Interviewer: The target is a DUF1858 domain-containing protein from Thermodesulfobacteriota: MDQADGFQKDPITPQMTLIDIIYRWRSTEQVFVAYEEQAGVCLRCRALFDTLAAAAEKYGLDLNRLLADLNALARISDCEKGDFP

The binder is a nanobody, numbered sequentially along its chain, and it starts as: QVQLVESGGGLVQAGDSLRLSCAASGRLDDILFMGWFRQAPGKERERVASIASRGGSTDYADSVKGRFTISRDNAKRTLYLQMNTLKPEDTAVYYCAAFAYGGRFYWGQGTQVTVSS

Structure prediction before any mutation:
Amino acid sequence: MDQADGFQKDPITPQMTLIDIIYRWRSTEQVFVAYEEQAGVCLRCRALFDTLAAAAEKYGLDLNRLLADLNALARISDCEKGDFP
Amino acid sequence: QVQLVESGGGLVQAGDSLRLSCAASGRLDDILFMGWFRQAPGKERERVASIASRGGSTDYADSVKGRFTISRDNAKRTLYLQMNTLKPEDTAVYYCAAFAYGGRFYWGQGTQVTVSS
Repeated sequence: MDQADGFQKDPITPQMTLIDIIYRWRSTEQVFVAYEEQAGVCLRCRALFDTLAAAAEKYGLDLNRLLADLNALARISDCEKGDFP
Repeated sequence: QVQLVESGGGLVQAGDSLRLSCAASGRLDDILFMGWFRQAPGKERERVASIASRGGSTDYADSVKGRFTISRDNAKRTLYLQMNTLKPEDTAVYYCAAFAYGGRFYWGQGTQVTVSS
């Protein structure tokens, strides 16, 4: 029935901007850094104010994998500082 | 697919240094970054430091900046955490972690660091 890791569905959606995601879950910046280094594009300088969907389309990123990566970190990061869903 | 084994923990005095090692094996192709987490008794596991698999960008928790240094040796497939100026507050089980593309964490078994005053 209930699974701890699945209790809250994904807090990060394709419609959220990179800046809002990084602000809310600081550790998610590491995901963007890794994608930038693999893809050779600066997401944080060129897409910071874009939605995830728009950024993924613009730079040919796999949106589903990006969301999975970000949400895995967001679920862990919610325990570090006083932001609780 | 990914196995992580930590070593180098121990009992030290405040002000001492320790160097933790994490031997990584298995398929590392899809690892986006690796890092160290720690968990003290009765507390949540917290991020300590991370390093990107490509390019080597690092990030640190505020509580350890300037005292801890993460690094890696790709030839040895080993991740390091140099911990200087240790404080009793650094007492915890330290875990090596690898974060894989697609949202999966791999964890080591942990190594105890105890800092006495």

How does it sit on the target?

Designer: It has no reliable placement. All structures and binding outcomes here are predictions from modelled complexes, not measurements.

Interviewer: Take the binder with serine in place of Ala52, asparagine in place of Arg54 and tryptophan in place of Phe105. What's the predicted effect on binding?

Designer: Neutral. Neither version settles into a pose, so no contacts explain these CDR2 and CDR3 replacements. The start remains the parent sequence, the one each variant builds on.

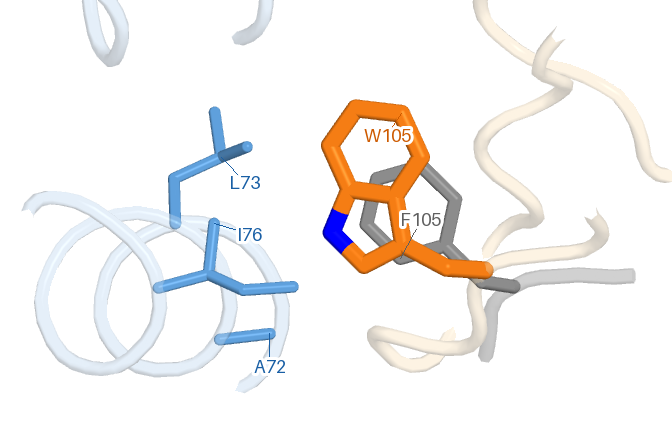
Tryptophan in place of Phe105, with the old side chain gray, the new one orange and target Ala72, Leu73 and Ile76 blue. The close-ups each come from a single predicted structure, whose polar contacts are dashed; only those that persist from model to model count as bonds in the text.

Interviewer: Classify the variant with lysine in place of Gly55, serine in place of Asp59 and asparagine in place of Tyr101.

Designer: Strongly affinity-enhancing, by prediction, and it becomes the parent sequence. A pose emerges: in CDR2, Lys55 rests against target Glu37 and makes a backbone hydrogen bond to it, while Ser59 has no lasting contact. In CDR3, Asn101 meets target Arg65. A positive charge near glutamate plausibly helps, but the replacements share the credit.

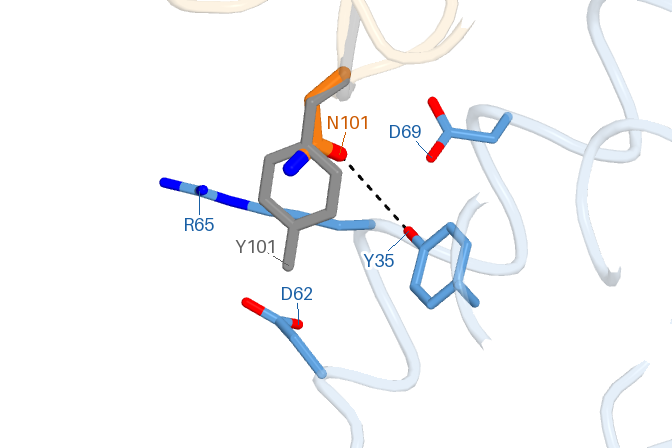
Asparagine in place of Tyr101, with target Tyr35, Asp62, Arg65 and Asp69.

Interviewer: How does affinity change with tyrosine in place of Phe33, asparagine in place of Ile51 and tyrosine in place of Gly103?

Designer: It probably falls sharply, and the pose becomes uncertain. In the parent sequence, CDR1's Phe33 lies against target Gln30 and Val31, Gly103's backbone hydrogen-bonds to target Asp69, and Ile51 makes no stable contact. A ring at 103 may crowd that backbone approach.

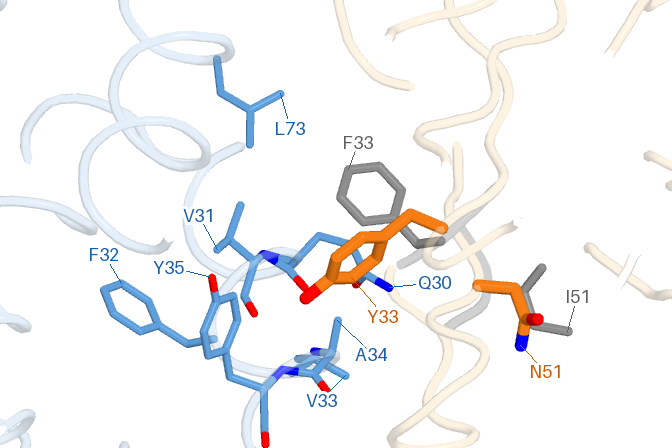
Tyrosine in place of Phe33 and asparagine in place of Ile51, laid onto the parent sequence's pose near target Gln30 and Val31.

Interviewer: With tyrosine in place of Arg54, threonine in place of Ser57 and tryptophan in place of Phe105, is binding tighter than the parent sequence's?

Designer: No, it's predicted to be weaker. Tyr54 keeps a backbone hydrogen bond to target Glu37 but loses arginine's bond to that residue's backbone. Thr57 keeps serine's bonds to Glu37, and Trp105 covers target Leu73 and Ile76 as phenylalanine does. Binder Arg47 and Ala52 lose contact with target Ser27 and Ala34. Those losses may outweigh new packing against target Val33 and Gln38.

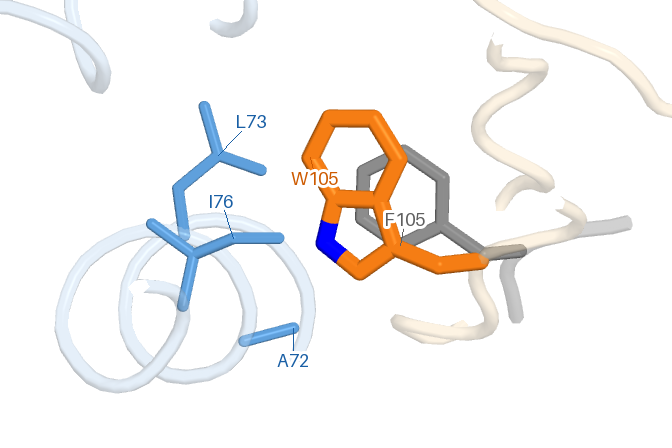
Tryptophan in place of Phe105, with target Ala72, Leu73 and Ile76.

Interviewer: Is lysine in place of Phe33, with glycine in place of Asn101, an upgrade?

Designer: No, a large predicted downgrade, with no dependable pose. Lysine would bring a charge to the target's nonpolar Val31, and glycine removes the side chain that meets target Arg65. Either could be costly.

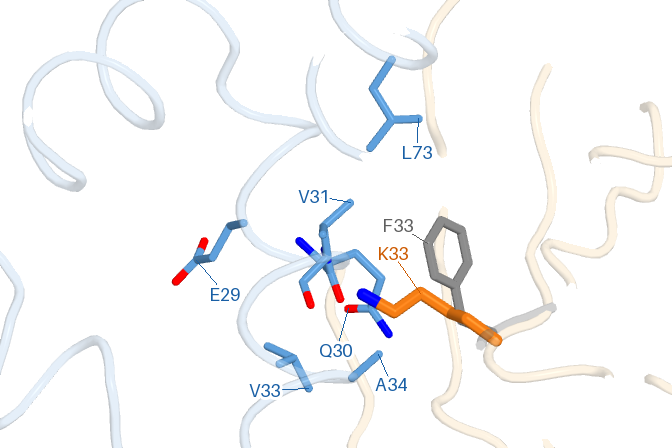
Lysine in place of Phe33, laid onto the parent sequence's pose near target Gln30, Val31 and Ala34.

Interviewer: What's the effect of methionine in place of Phe33 and leucine in place of Phe99?

Designer: Strongly positive in the prediction, making this the parent sequence. Met33 keeps the contact with target Gln30 and Val31, while CDR3's Leu99 only grazes target Asp69 and Ala72, where phenylalanine presses against them. Binder Leu32 gains target Tyr35 and Asp69, and framework Phe37 gains target Ile76, though CDR2 loses some contacts with target Glu37. Slimmer side chains may let the surfaces seat better.

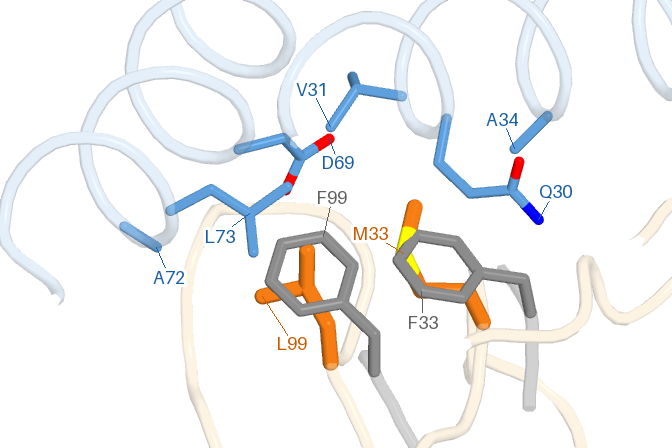
Methionine in place of Phe33 and leucine in place of Phe99, with target Gln30, Val31, Asp69 and Ala72.

Interviewer: How would you classify isoleucine in place of Ser50, leucine in place of Ile51 and asparagine in place of Ser57?

Designer: As severely affinity-reducing in the model, which can't place this CDR2 variant. In the parent sequence, Ser50 sits against target Gln30, Ile51 skims it, and Ser57 hydrogen-bonds to both Gln30 and Glu37. Larger residues may not fit where the serines do.

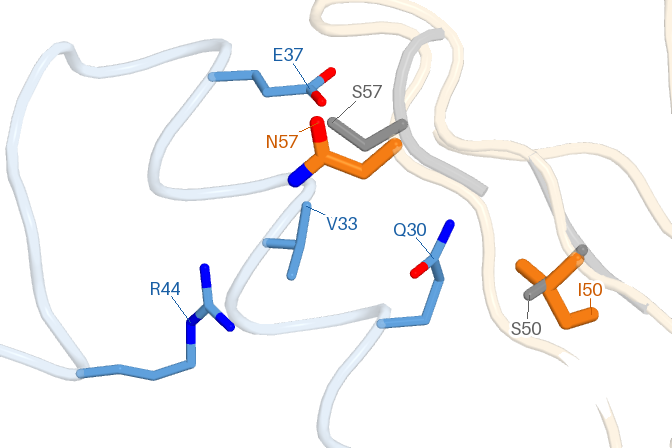
Asparagine in place of Ser57 and isoleucine in place of Ser50, laid onto the parent sequence's pose near target Gln30 and Glu37.

Interviewer: What happens to affinity with asparagine in place of Ala100 and methionine in place of Gly103?

Designer: It probably drops steeply, and no clear pose remains. Ala100 only brushes target Asp69, whereas Gly103 bonds to it through the backbone. Glycine permits turns that other residues resist, so I suspect methionine distorts CDR3.

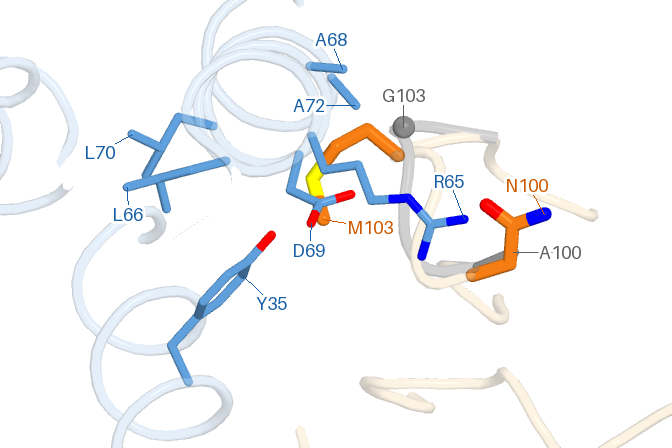
Methionine in place of Gly103 and asparagine in place of Ala100, laid onto the parent sequence's pose near target Arg65, Asp69 and Ala72.

Interviewer: Does the variant with glutamate in place of both Gly102 and Phe105 bind more tightly?

Designer: No, predicted binding is far weaker, with no settled placement. Gly102's backbone also bonds to target Asp69, which a glutamate could repel. And Phe105 covers target Ala72, Leu73 and Ile76, a greasy patch ill suited to a charge.

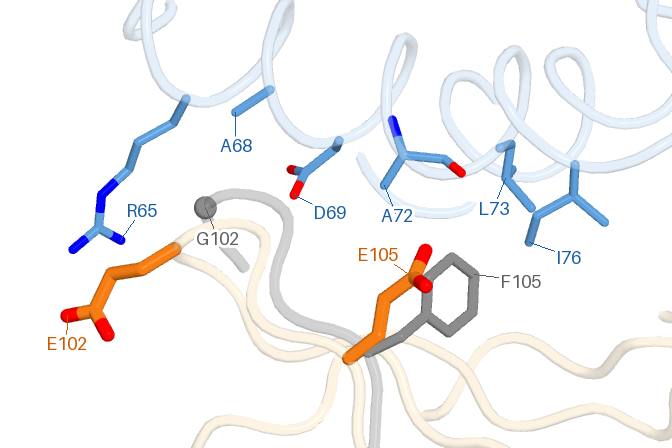
Glutamate in place of Phe105 and Gly102, laid onto the parent sequence's pose near target Asp69, Leu73 and Ile76.

Interviewer: Would arginine in place of Leu32, leucine in place of Met33 and asparagine in place of Gly56 be an upgrade?

Designer: No, the model sees a major downgrade and no trustworthy pose. Leu32 nestles against target Ala34, Tyr35 and Asp69, where arginine may be too long and polar. Branched leucine might fit target Gln30 and Val31 less well than methionine. Gly56 hardly reaches target Glu37.

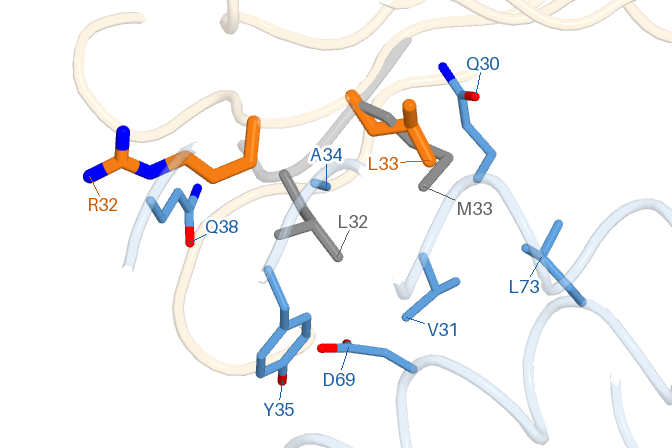
Leucine in place of Met33 and arginine in place of Leu32, laid onto the parent sequence's pose near target Val31, Ala34 and Tyr35.

Interviewer: What's the effect of alanine in place of Ser59, glutamine in place of Gly102 and isoleucine in place of Gly103?

Designer: Very negative, as computed, and the pose is unresolved. Ser59 has only marginal contact with target Gln30, so the likelier cause is replacing the glycines whose backbones hold target Asp69.

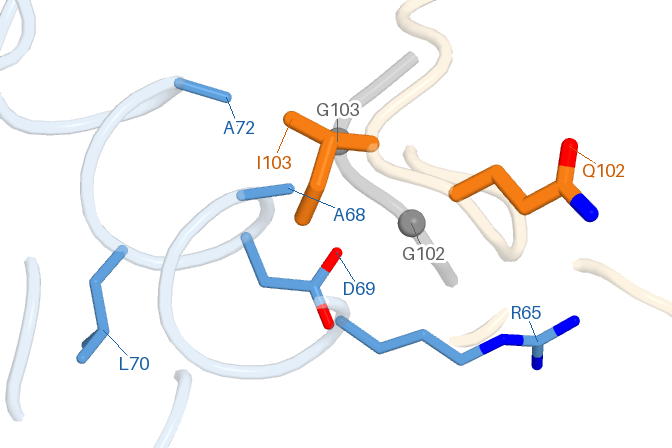
Isoleucine in place of Gly103 and glutamine in place of Gly102, laid onto the parent sequence's pose near target Arg65, Asp69 and Ala72.

Interviewer: Classify the variant with asparagine in place of Thr58, phenylalanine in place of Gly102 and alanine in place of Gly103.

Designer: Strongly affinity-reducing by prediction, without a definite pose. CDR2's Thr58 scarcely meets target Gln30, which again points to the glycines at target Asp69. With phenylalanine beside it, though, we can't tell whether alanine alone is too much.

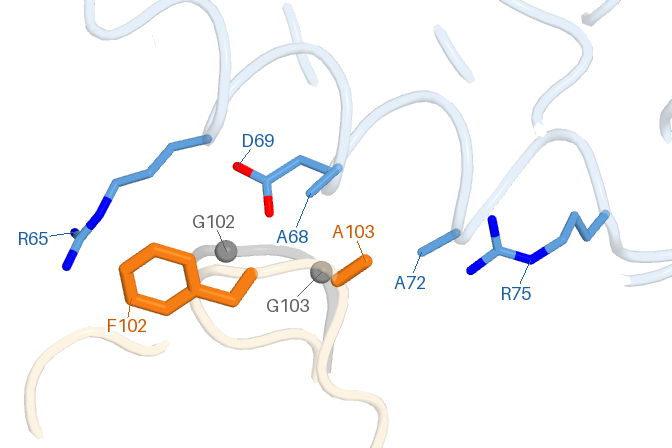
Alanine in place of Gly103 and phenylalanine in place of Gly102, laid onto the parent sequence's pose near target Arg65, Asp69 and Ala72.

Interviewer: How do glycine in place of Lys55, tyrosine in place of Leu99 and phenylalanine in place of Asn101 change affinity?

Designer: They probably lower it greatly, leaving the placement uncertain. In the parent sequence, Asn101 hydrogen-bonds to target Tyr35, Arg65 and Asp69, which a phenyl ring cannot do. Lysine's side chain at target Glu37 also goes, and position 99 regains a ring near target Asp69 and Ala72.

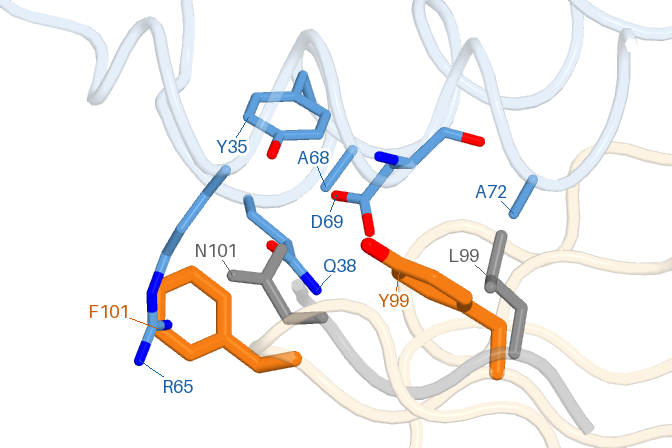
Phenylalanine in place of Asn101 and tyrosine in place of Leu99, laid onto the parent sequence's pose near target Tyr35, Arg65 and Asp69.

Interviewer: Is binding tighter with threonine in place of Arg54, aspartate in place of Lys55 and tyrosine in place of Ser57?

Designer: No, it's expected to be much weaker. All the original residues engage target Glu37, and swapping positive charges for a negative one plausibly disfavors that site. The binder adopts a different pose, with Asp55 salt-bridging target Arg46, Tyr57 leaning on it and Thr54 grazing target Cys45.

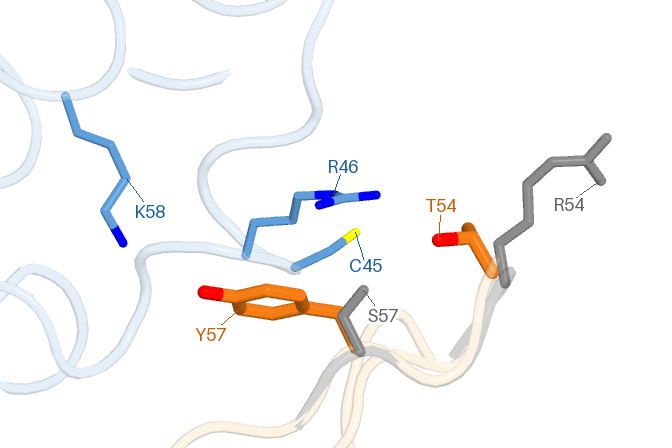
Tyrosine in place of Ser57 and threonine in place of Arg54, with the parent sequence laid onto the new pose near target Cys45, Arg46 and Lys58.

Interviewer: Does aspartate in place of Ser57, with alanine in place of Gly102, count as an upgrade?

Designer: No, a steep predicted downgrade. The pose shifts, position 57 loses its bonds to target Gln30 and Glu37, and Ala102 merely brushes target Glu29 and Arg44 instead of bonding to Asp69. Binder Leu32 and Phe37 lose packing too. Repulsion from Glu37 and a stiffer CDR3 could both contribute.

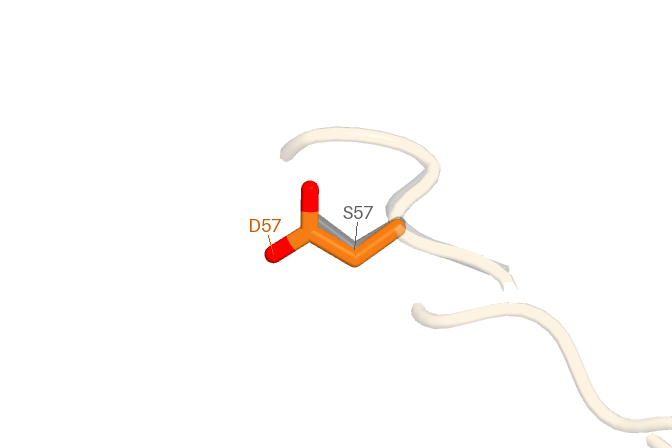
Aspartate in place of Ser57, with the parent sequence laid onto the new pose and no target residue close enough to draw.

Interviewer: What's the effect of serine in place of Ala52 and lysine in place of both Arg54 and Ala100?

Designer: Positive, as modelled, and this becomes the parent sequence. Ser52 trades alanine's contact with target Ala34 for a hydrogen bond to Glu37. Lys54 still lies against target Glu37 and Gln38 but lacks arginine's hydrogen bond, and Ser57 loses its backbone bond to Glu37. Lys100, like alanine, only skims target Asp69. The new hydroxyl and extra positive charge may suit these acidic residues, though neither is tested alone.

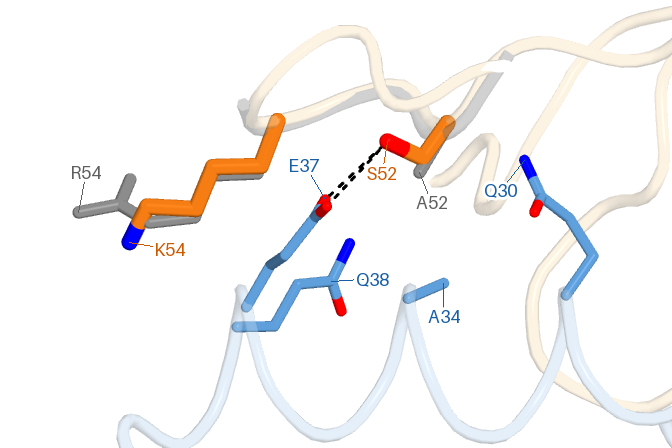
Lysine in place of Arg54 and serine in place of Ala52, with target Gln30, Ala34, Glu37 and Gln38.

Interviewer: How do you classify serine in place of Asp30 with aspartate in place of Ser57?

Designer: As heavily affinity-reducing in the prediction. Asp57 bonds to target Gln30 and touches Val33, but loses serine's bond to Glu37, as one might expect between acids. CDR1's position 30 loses its faint contact with target Arg65, and Met33 exchanges target Val31 for Leu73.

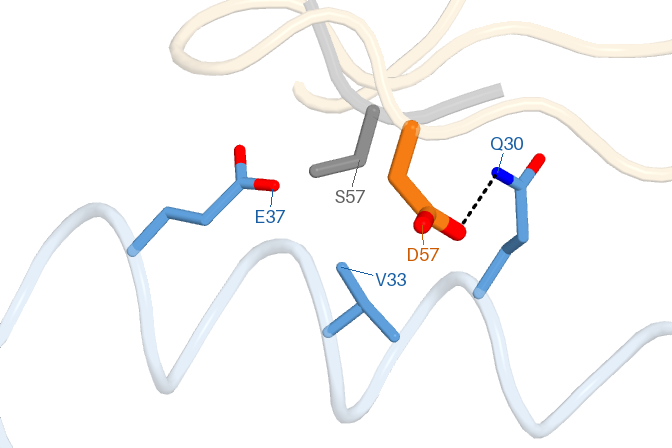
Aspartate in place of Ser57, with target Gln30, Val33 and Glu37.

Interviewer: What do threonine in place of Ser52, aspartate in place of Lys54 and glutamate in place of Gly56 do to affinity?

Designer: They probably lower it. The binder takes another pose, where Thr52 meets target Phe49 instead of Glu37 and neither new acid holds a contact. Negative charge in the loop facing target Glu37 is a plausible cause.

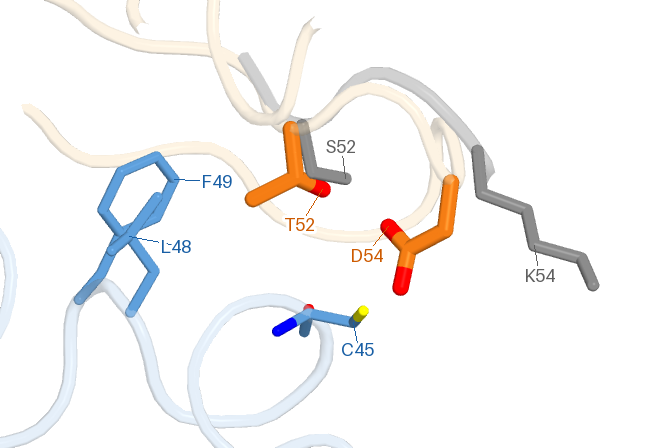
Threonine in place of Ser52 and aspartate in place of Lys54, with the parent sequence laid onto the new pose near target Cys45, Leu48 and Phe49.

Interviewer: Which design comes out best overall?

Designer: The one carrying Met33, Ser52, Lys54, Lys55, Ser59, Leu99, Lys100 and Asn101. Its modelled interface is confident, and it is predicted to bind far better than the start: QVQLVESGGGLVQAGDSLRLSCAASGRLDDILMMGWFRQAPGKERERVASISSKKGSTSYADSVKGRFTISRDNAKRTLYLQMNTLKPEDTAVYYCAALKNGGRFYWGQGTQVTVSS

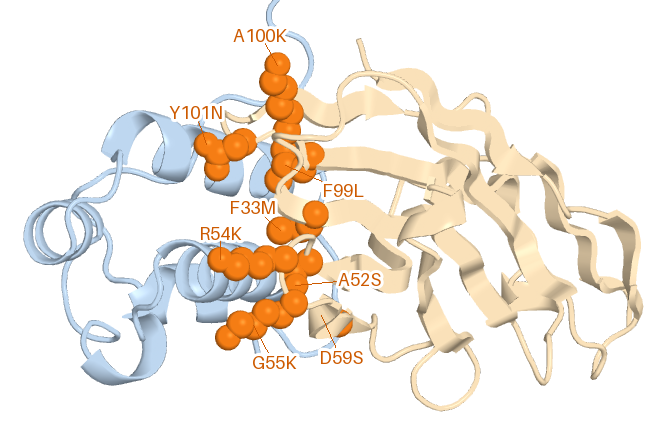
The final complex, with the target pale blue, the binder pale orange and the side chains that differ from the start as orange spheres.

Interviewer: What does this target want from a binder?

Designer: The predictions favor a helical site with acidic anchors and nonpolar patches. For target Glu37, they favor serines at binder positions 52 and 57 and lysines at 54 and 55. For target Asp69, they favor glycines at 102 and 103, bonding through their backbones, and asparagine at 101, which also reaches target Tyr35 and Arg65.

The favored packing puts binder Leu32 against target Ala34 and Tyr35, Met33 against Gln30 and Val31, and a modest Leu99 against Asp69. Binder Phe105 covers target Ala72, Leu73 and Ile76, with framework Phe37 and Trp107 also on Ile76 and Arg47 on Ser27.

Since every variant combines replacements, individual lessons are inferences. Still, the predictions argue against acids facing Glu37, side chains at 102 or 103, rings at 101, and charges on the nonpolar patches.